Target, an HxlR family DNA-binding transcriptional regulator from Sphingomonas: MSEAAAIDPAISADDPLEPLEGRWVLRILICLNAGAHRFADLRSAIPRVSANILTDRLRTLECAGLVERRYLPAPYASHVYALTEVATSLKTTLDGLASWRASQSKMSIPSRRPGKEQSR

Starting design, a 79-residue minibinder: MELEVVELLSLRREADEIYLVTFRADDGVAYAVLYELRREGGRLRVDPIAVFSARGPVSPRRERAAERAARRLVRELHR

The predicted pose of the binder on its target:
Amino acid sequence: MSEAAAIDPAISADDPLEPLEGRWVLRILICLNAGAHRFADLRSAIPRVSANILTDRLRTLECAGLVERRYLPAPYASHVYALTEVATSLKTTLDGLASWRASQSKMSIPSRRPGKEQSR
Amino acid sequence: MELEVVELLSLRREADEIYLVTFRADDGVAYAVLYELRREGGRLRVDPIAVFSARGPVSPRRERAAERAARRLVRELHR
């Protein structure tokens, strides 16, 4: 029984974590885990992300099979991004991240005053 | 490959500099192309973001053709 360890061709040879490591990616996935979003709504939900960066991240996630585009024709002419069925294995993990994130926002956020010095 | 616009279906602003143009092409398919529009020193720059089609996913070749068709159409609309 030899497993000349064929690396799964569907994953390609890349680490499956790699598509998740870009800046903004976890925030995108958390948003889409809560529901499909239009591009402009994603950008609005993620302050400081540029359209170019968001486009690149979404295309990477699409290539990884985690995100897909959906277009609903008239009368609702909707263009949205959504998690794919392949991303089902991530939903529990993303739920956990979203819950952890929500629990952190209940805590007071320390002032960001670097000049407080090294006050620790 | 080239797609020719047969009918403009809609053009609307989605946010600040982001617009969506929807058109029917000569292949019978309706495309919606999301793009960013900028003016740089009097020049109009059209940067496509995404292509959507009523028939679902679009091949890379067809996506690029729809982007080119959208760019031509948008430049005429903003002249």

The target site spans helix residues F39, A40, R43, A51, T55 and R59, strand residues R69, R70, Y71, H79, V80 and Y81, and loop residues R38 and P73. Every structure and effect on binding described here comes from computation, not experiment. Each design makes replacements in the binder and is compared with the parent, the best design so far.

## Design 1: I18E

What happens when I18, on binder strand 2, becomes glutamate?

Result: The modelled interface deteriorates, and the parent stays. I18 lies against target F39 and R43, whereas the variant cannot be placed reliably. Glutamate could in principle pair with arginine, but in this parent that apparently does not make up for the lost hydrophobic contact.

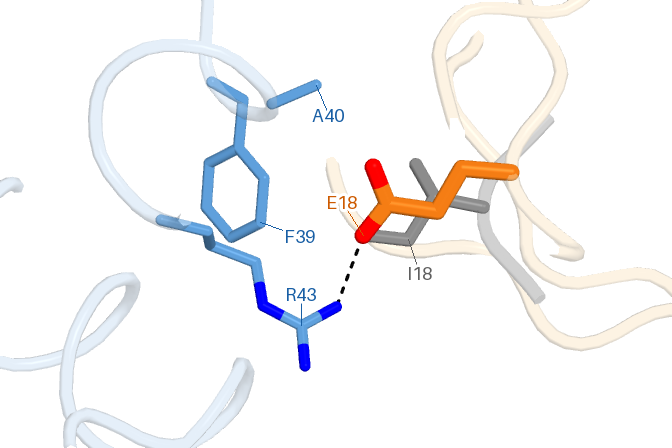
I18E beside target F39, A40 and R43, with the old side chain gray, the new one orange and target residues blue. Only one of the repeated predictions is pictured each time, with dashes for its possible hydrogen bonds; the description keeps to bonds found in a majority of the models.

## Design 2: F52L

How does leucine compare with F52 on binder strand 4?

Result: F52L is predicted to weaken binding greatly and is dropped. The F52 ring rests against target R69, H79 and Y81, and the leucine variant has no dependable bound arrangement. A flat aromatic face probably suits these planar side chains better than a smaller, branched group.

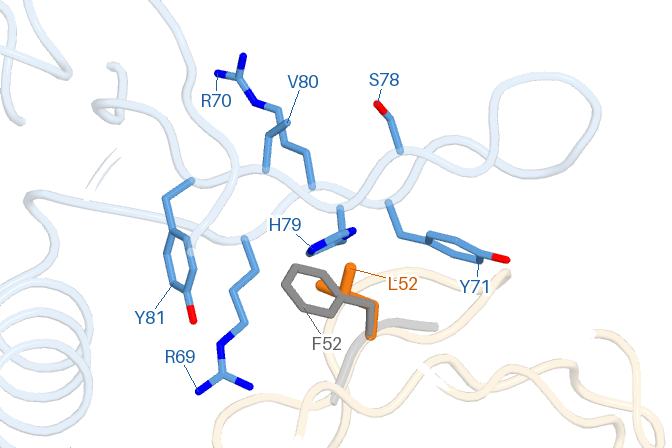
F52L laid onto the parent's pose, near target R69, Y71, H79 and Y81.

## Design 3: I49A

What follows from shortening I49, also on strand 4, to alanine?

Result: The replacement is computed to be highly unfavorable, so the parent is kept. I49 touches target F39 and T55, and its backbone hydrogen-bonds to R59. The variant's position is uncertain. Alanine retains the backbone groups, so the missing hydrophobic bulk is the likelier cause.

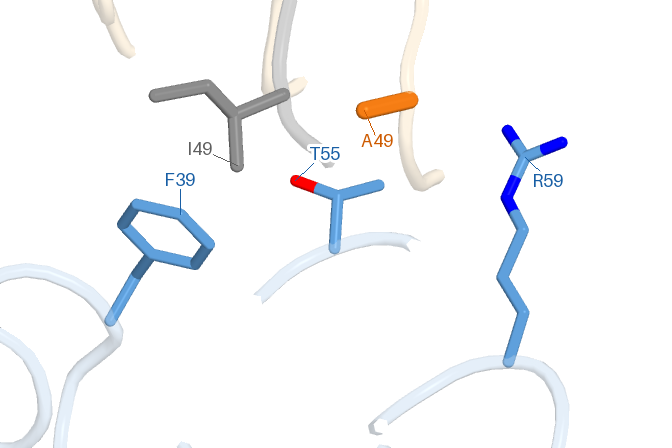
I49A with target F39, T55 and R59.

## Design 4: R12Q

What does glutamine do in place of R12 on binder strand 1?

Result: The modelled interaction gets much stronger, and this design becomes the parent. R12 puts a positive charge close to target R38. Neutral Q12 makes no lasting target contact, while binder E14 gains a hydrogen bond to target H79. The benefit probably comes from relieving repulsion, which may let the strand settle closer.

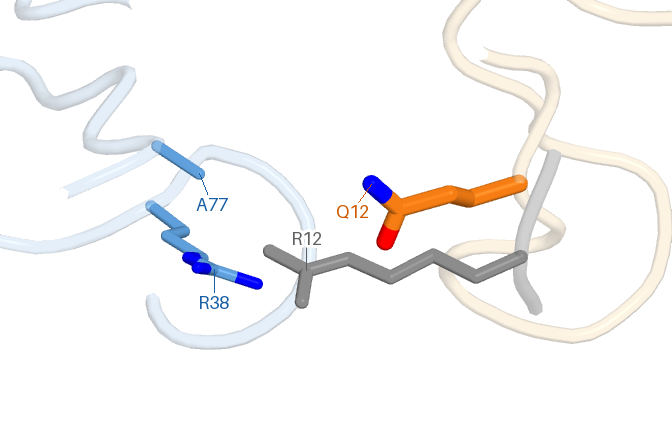
R12Q near target R38 and A77.

## Design 5: A32F

What is the effect of phenylalanine at A32 on binder strand 3?

Result: A32F is predicted to destabilize the complex severely and is set aside. The alanine methyl group already meets target Y71. With phenylalanine, no clear binding geometry emerges, suggesting too little room for a ring.

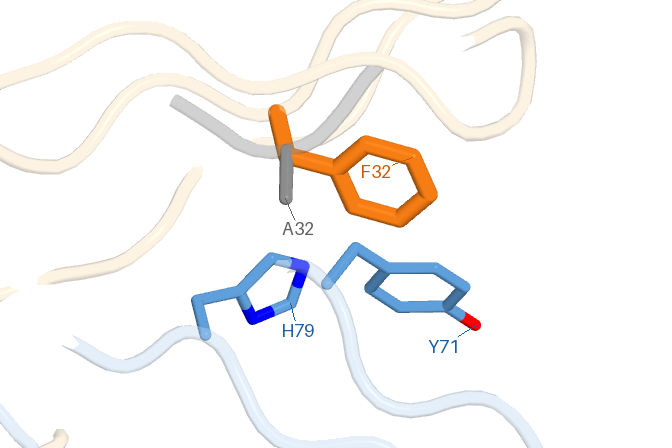
A32F with target Y71 and H79.

## Design 6: A50G, F52L and R64F

How does the binder respond to A50G and F52L on strand 4, together with R64F on helix 1?

Result: The modelled interface deteriorates sharply, and none is kept. In the parent, A50 grazes target R69 and Y81, F52 sits against R69, Y71 and H79, and R64 makes no persistent contact. The variant cannot be positioned with confidence. F52L was very unfavorable alone and could be enough to explain this, leaving the other effects unknown.

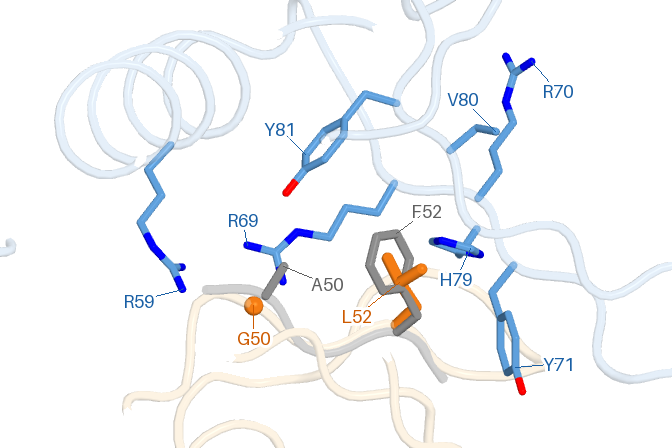
F52L and A50G laid onto the parent's pose, near target R59, R69, Y71, H79 and Y81.

## Design 7: A54M

What happens when methionine replaces A54 in the binder loop after strand 4?

Result: A large weakening of binding is predicted, and A54 stays. Alanine nestles against target P73, while the methionine variant finds no reliable placement. The longer side chain may crowd a spot where the chains approach closely.

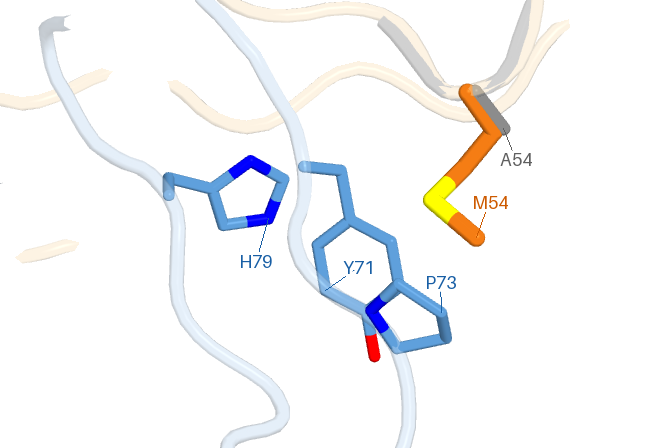
A54M near target Y71, P73 and H79.

## Design 8: E14R

What comes of reversing the charge at E14 on binder strand 1?

Result: The modelled interaction gets far weaker, so the parent is unchanged. E14 forms a salt bridge with target R38, and both touches and hydrogen-bonds to H79. The variant's bound position is unresolved. Arginine would turn attraction to R38 into repulsion, consistent with the lesson of R12Q.

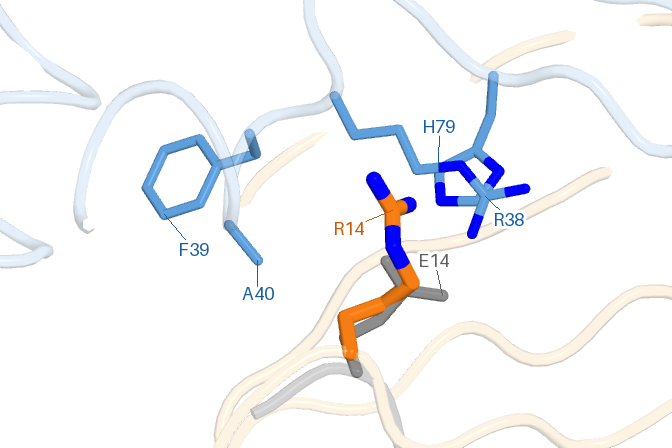
E14R laid onto the parent's pose, with target R38, F39, A40 and H79.

## Design 9: I18E, T22E and A30L

How do I18E and T22E on strand 2 fare alongside A30L on strand 3?

Result: The modelled interface improves, and all three pass into the new parent. Where I18 touched target F39, E18 contacts F39 and A40 and forms a salt bridge with R43. T22 and A30 only brushed target Y71; now E22 lies against it and hydrogen-bonds to it, while L30 reaches P73. Binder I49 loses its backbone hydrogen bond to R59.

The new polar pairings and hydrophobic contact plausibly outweigh that loss, but no single replacement can take the credit. I18E was unfavorable alone in the starting design, so it either depends on context or is offset by its companions.

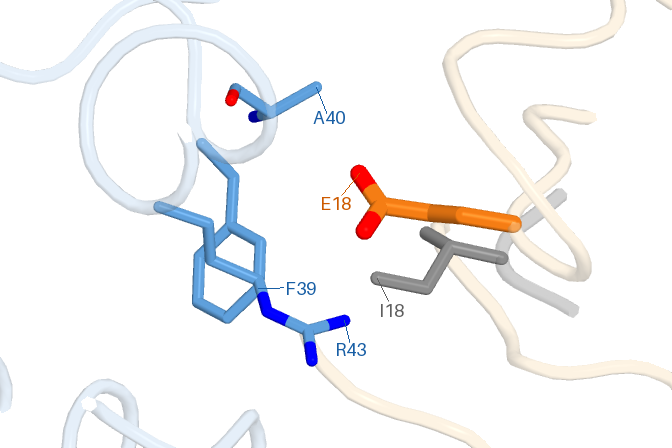
I18E with target F39, A40 and R43.

## Design 10: A50L

What does leucine do in place of A50 on binder strand 4?

Result: A50L is computed to be strongly unfavorable and is discarded. Alanine skims target R69 and Y81, whereas leucine presses against F39 and Y81. Elsewhere, binder E18 loses contact with A40, and binder E36 loses its salt bridge with R43. The extra bulk seems to shift the binder, so better local packing need not mean a better interface.

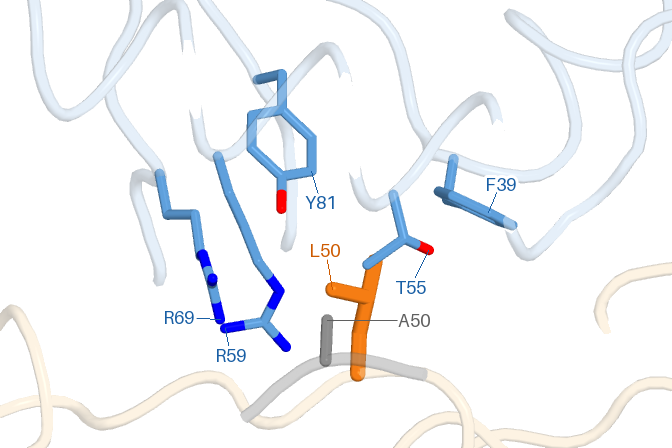
A50L among target F39, T55, R59, R69 and Y81.

## Design 11: L20K

How does lysine compare with L20 on binder strand 2?

Result: L20K is predicted to weaken binding, and leucine is retained. Both side chains touch target H79, and binder L34 gains a contact with it too. These contacts do not explain the decline, though a partly buried positive charge on an arginine-rich site may be costly.

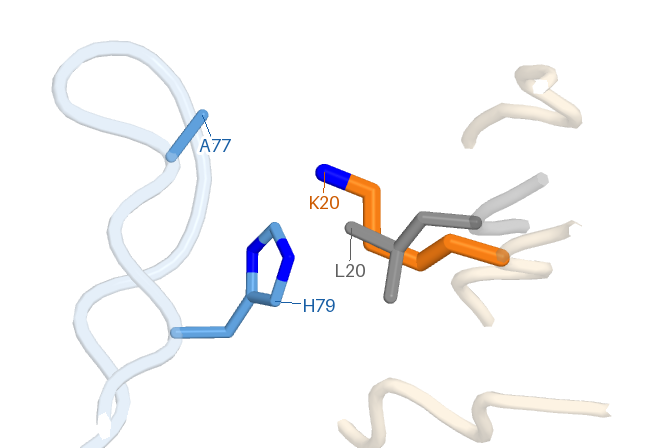
L20K beside target A77 and H79.

## Design 12: Y35F and R62E

What is the effect of Y35F on strand 3 combined with R62E on helix 1?

Result: The pair is predicted to stabilize the complex and is carried forward. Neither position contacts the target consistently, before or after, so contacts offer no explanation. A more negative binder may suit the basic site, or the fold may benefit, but the two replacements are not tested separately.

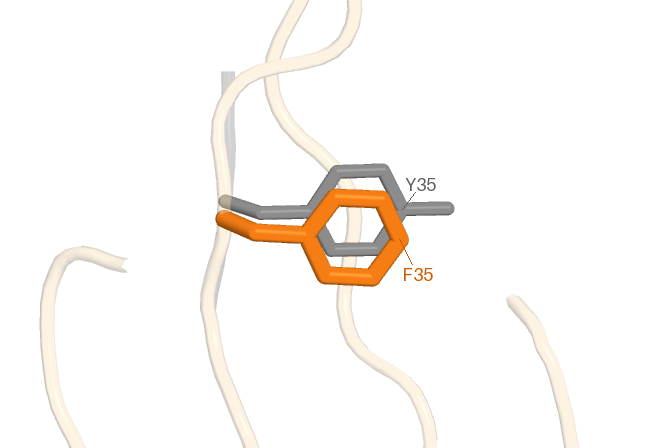
Y35F, with no target residue close enough to be drawn.

## Design 13: A15L, E22K and A32M

What follows from A15L, E22K and A32M, on binder strands 1, 2 and 3?

Result: The modelled interaction gets much weaker, and the parent stands. A15 lightly touches target A40, while E22 and A32 both meet Y71, E22 with a hydrogen bond. The variant has no trustworthy placement. Lysine cannot accept that hydrogen bond, and methionine may crowd Y71 as proposed for A32F, although the blame cannot be apportioned.

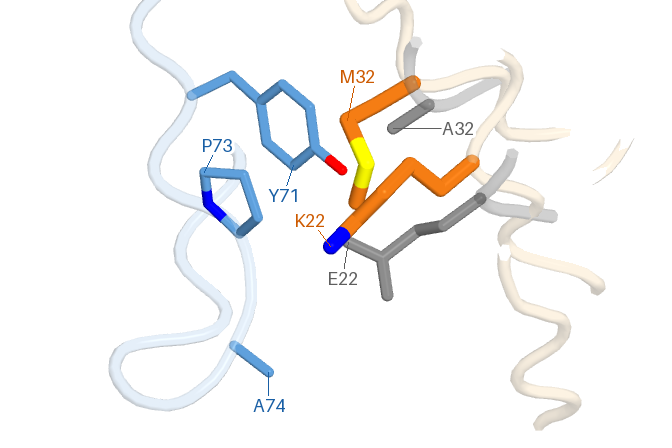
E22K and A32M laid onto the parent's pose, near target Y71, P73 and A74.

## Design 14: E63Y

What happens when E63 on binder helix 1 becomes tyrosine?

Result: The modelled interface deteriorates markedly, so E63 remains. Glutamate forms salt bridges with target R59 and R69, whereas tyrosine only grazes R69. Binder E18 also loses contact with A40, and F52 with V80. A neutral ring apparently cannot stand in for a negative charge between these arginines.

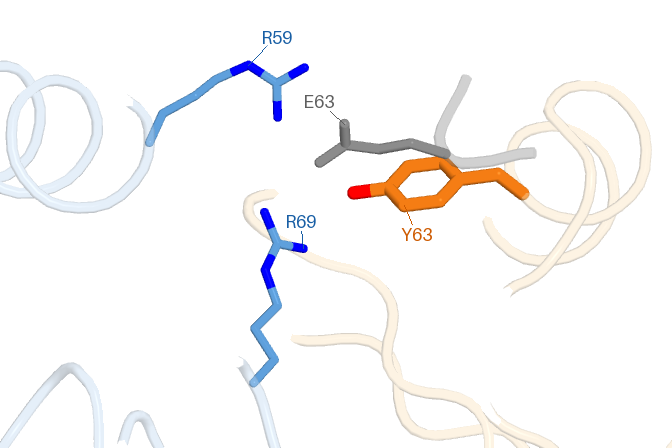
E63Y with target R59 and R69.

## Design 15: L30Y and Y31F

How does the binder fare with L30Y and Y31F, neighbors on strand 3?

Result: Together they are predicted to destabilize the complex substantially, and neither is adopted. L30 rests on target P73, while Y30 instead meets Y71 and H79, hydrogen-bonding to the latter. Y31's faint contact with Y71 disappears in F31, and binder A54 loses both Y71 and P73. The new hydrogen bond may come at the cost of displacing that loop, though either replacement could contribute.

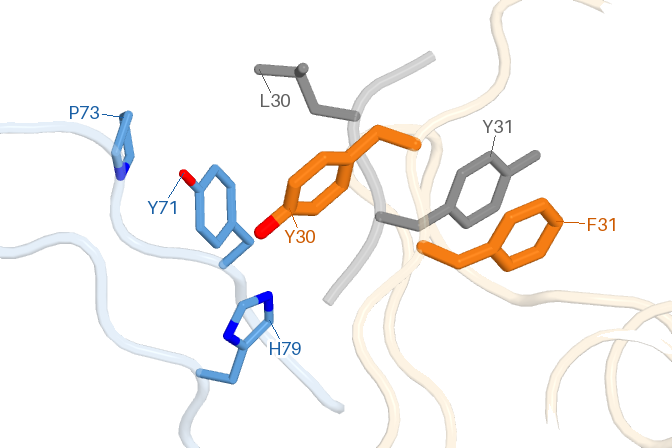
L30Y and Y31F near target Y71, P73 and H79.

## Design 16: L34A and E63L

What comes of pairing L34A on strand 3 with E63L on helix 1?

Result: This combination is computed to be very unfavorable, and the parent is retained. L34 covers part of target F39, and E63 pairs with R59 and R69; the variant cannot be placed reliably. Losing the charge probably hurts, as with E63Y, while the cost of shortening L34 is not isolated.

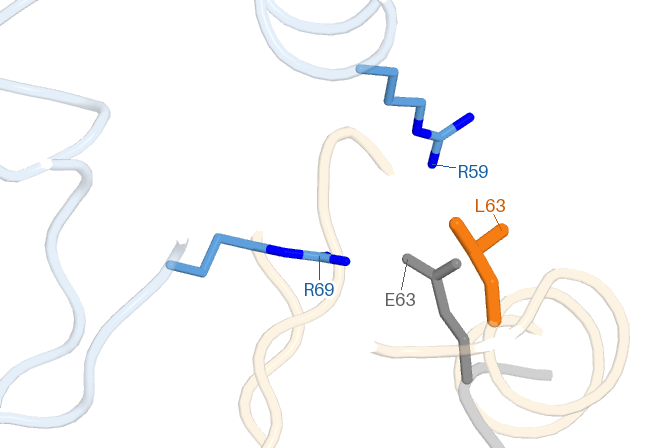
E63L with target R59 and R69.

## What this target wants

The best overall is design 12, carrying R12Q, I18E, T22E, A30L, Y35F and R62E. Its interface is modelled with confidence, and it is predicted to bind much more strongly than the starting design.

Final sequence: MELEVVELLSLQREADEEYLVEFRADDGVLYAVLFELRREGGRLRVDPIAVFSARGPVSPREERAAERAARRLVRELHR

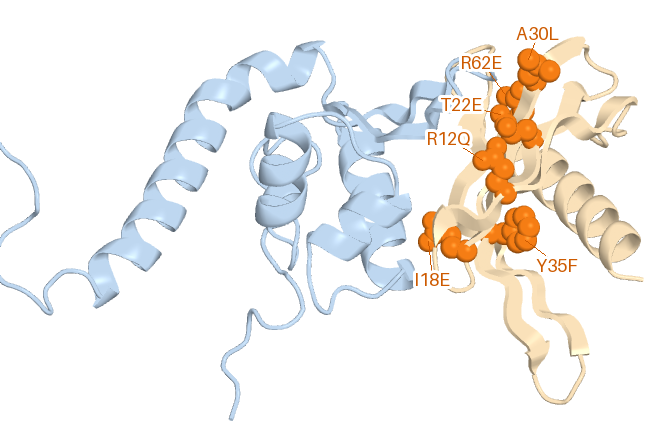
The final complex, with the target pale blue, the binder pale orange and side chains that differ from the start as orange spheres.

The predictions favor acidic binder residues facing the target's arginines: E14 at R38, and E63 at R59 and R69. In the final model, binder E36 pairs with R43, while E18 contacts A40 and E22 hydrogen-bonds to Y71.

They also favor an aromatic ring at binder position 52, against target R69, Y71, H79, V80 and Y81, next to the backbone hydrogen bond from binder V51 to R69. Aliphatic side chains fill out the interface, with binder I49 and L34 on F39, L20 on H79 and L30 on P73, though the evidence for L30 and L34 comes only from combined replacements.

Alanine is favored at binder positions 32, 50 and 54, where space appears tight. The predictions argue against adding bulk there, shrinking I49 or F52, removing the charge of E63, or placing positive charge at positions 12, 14 and 20.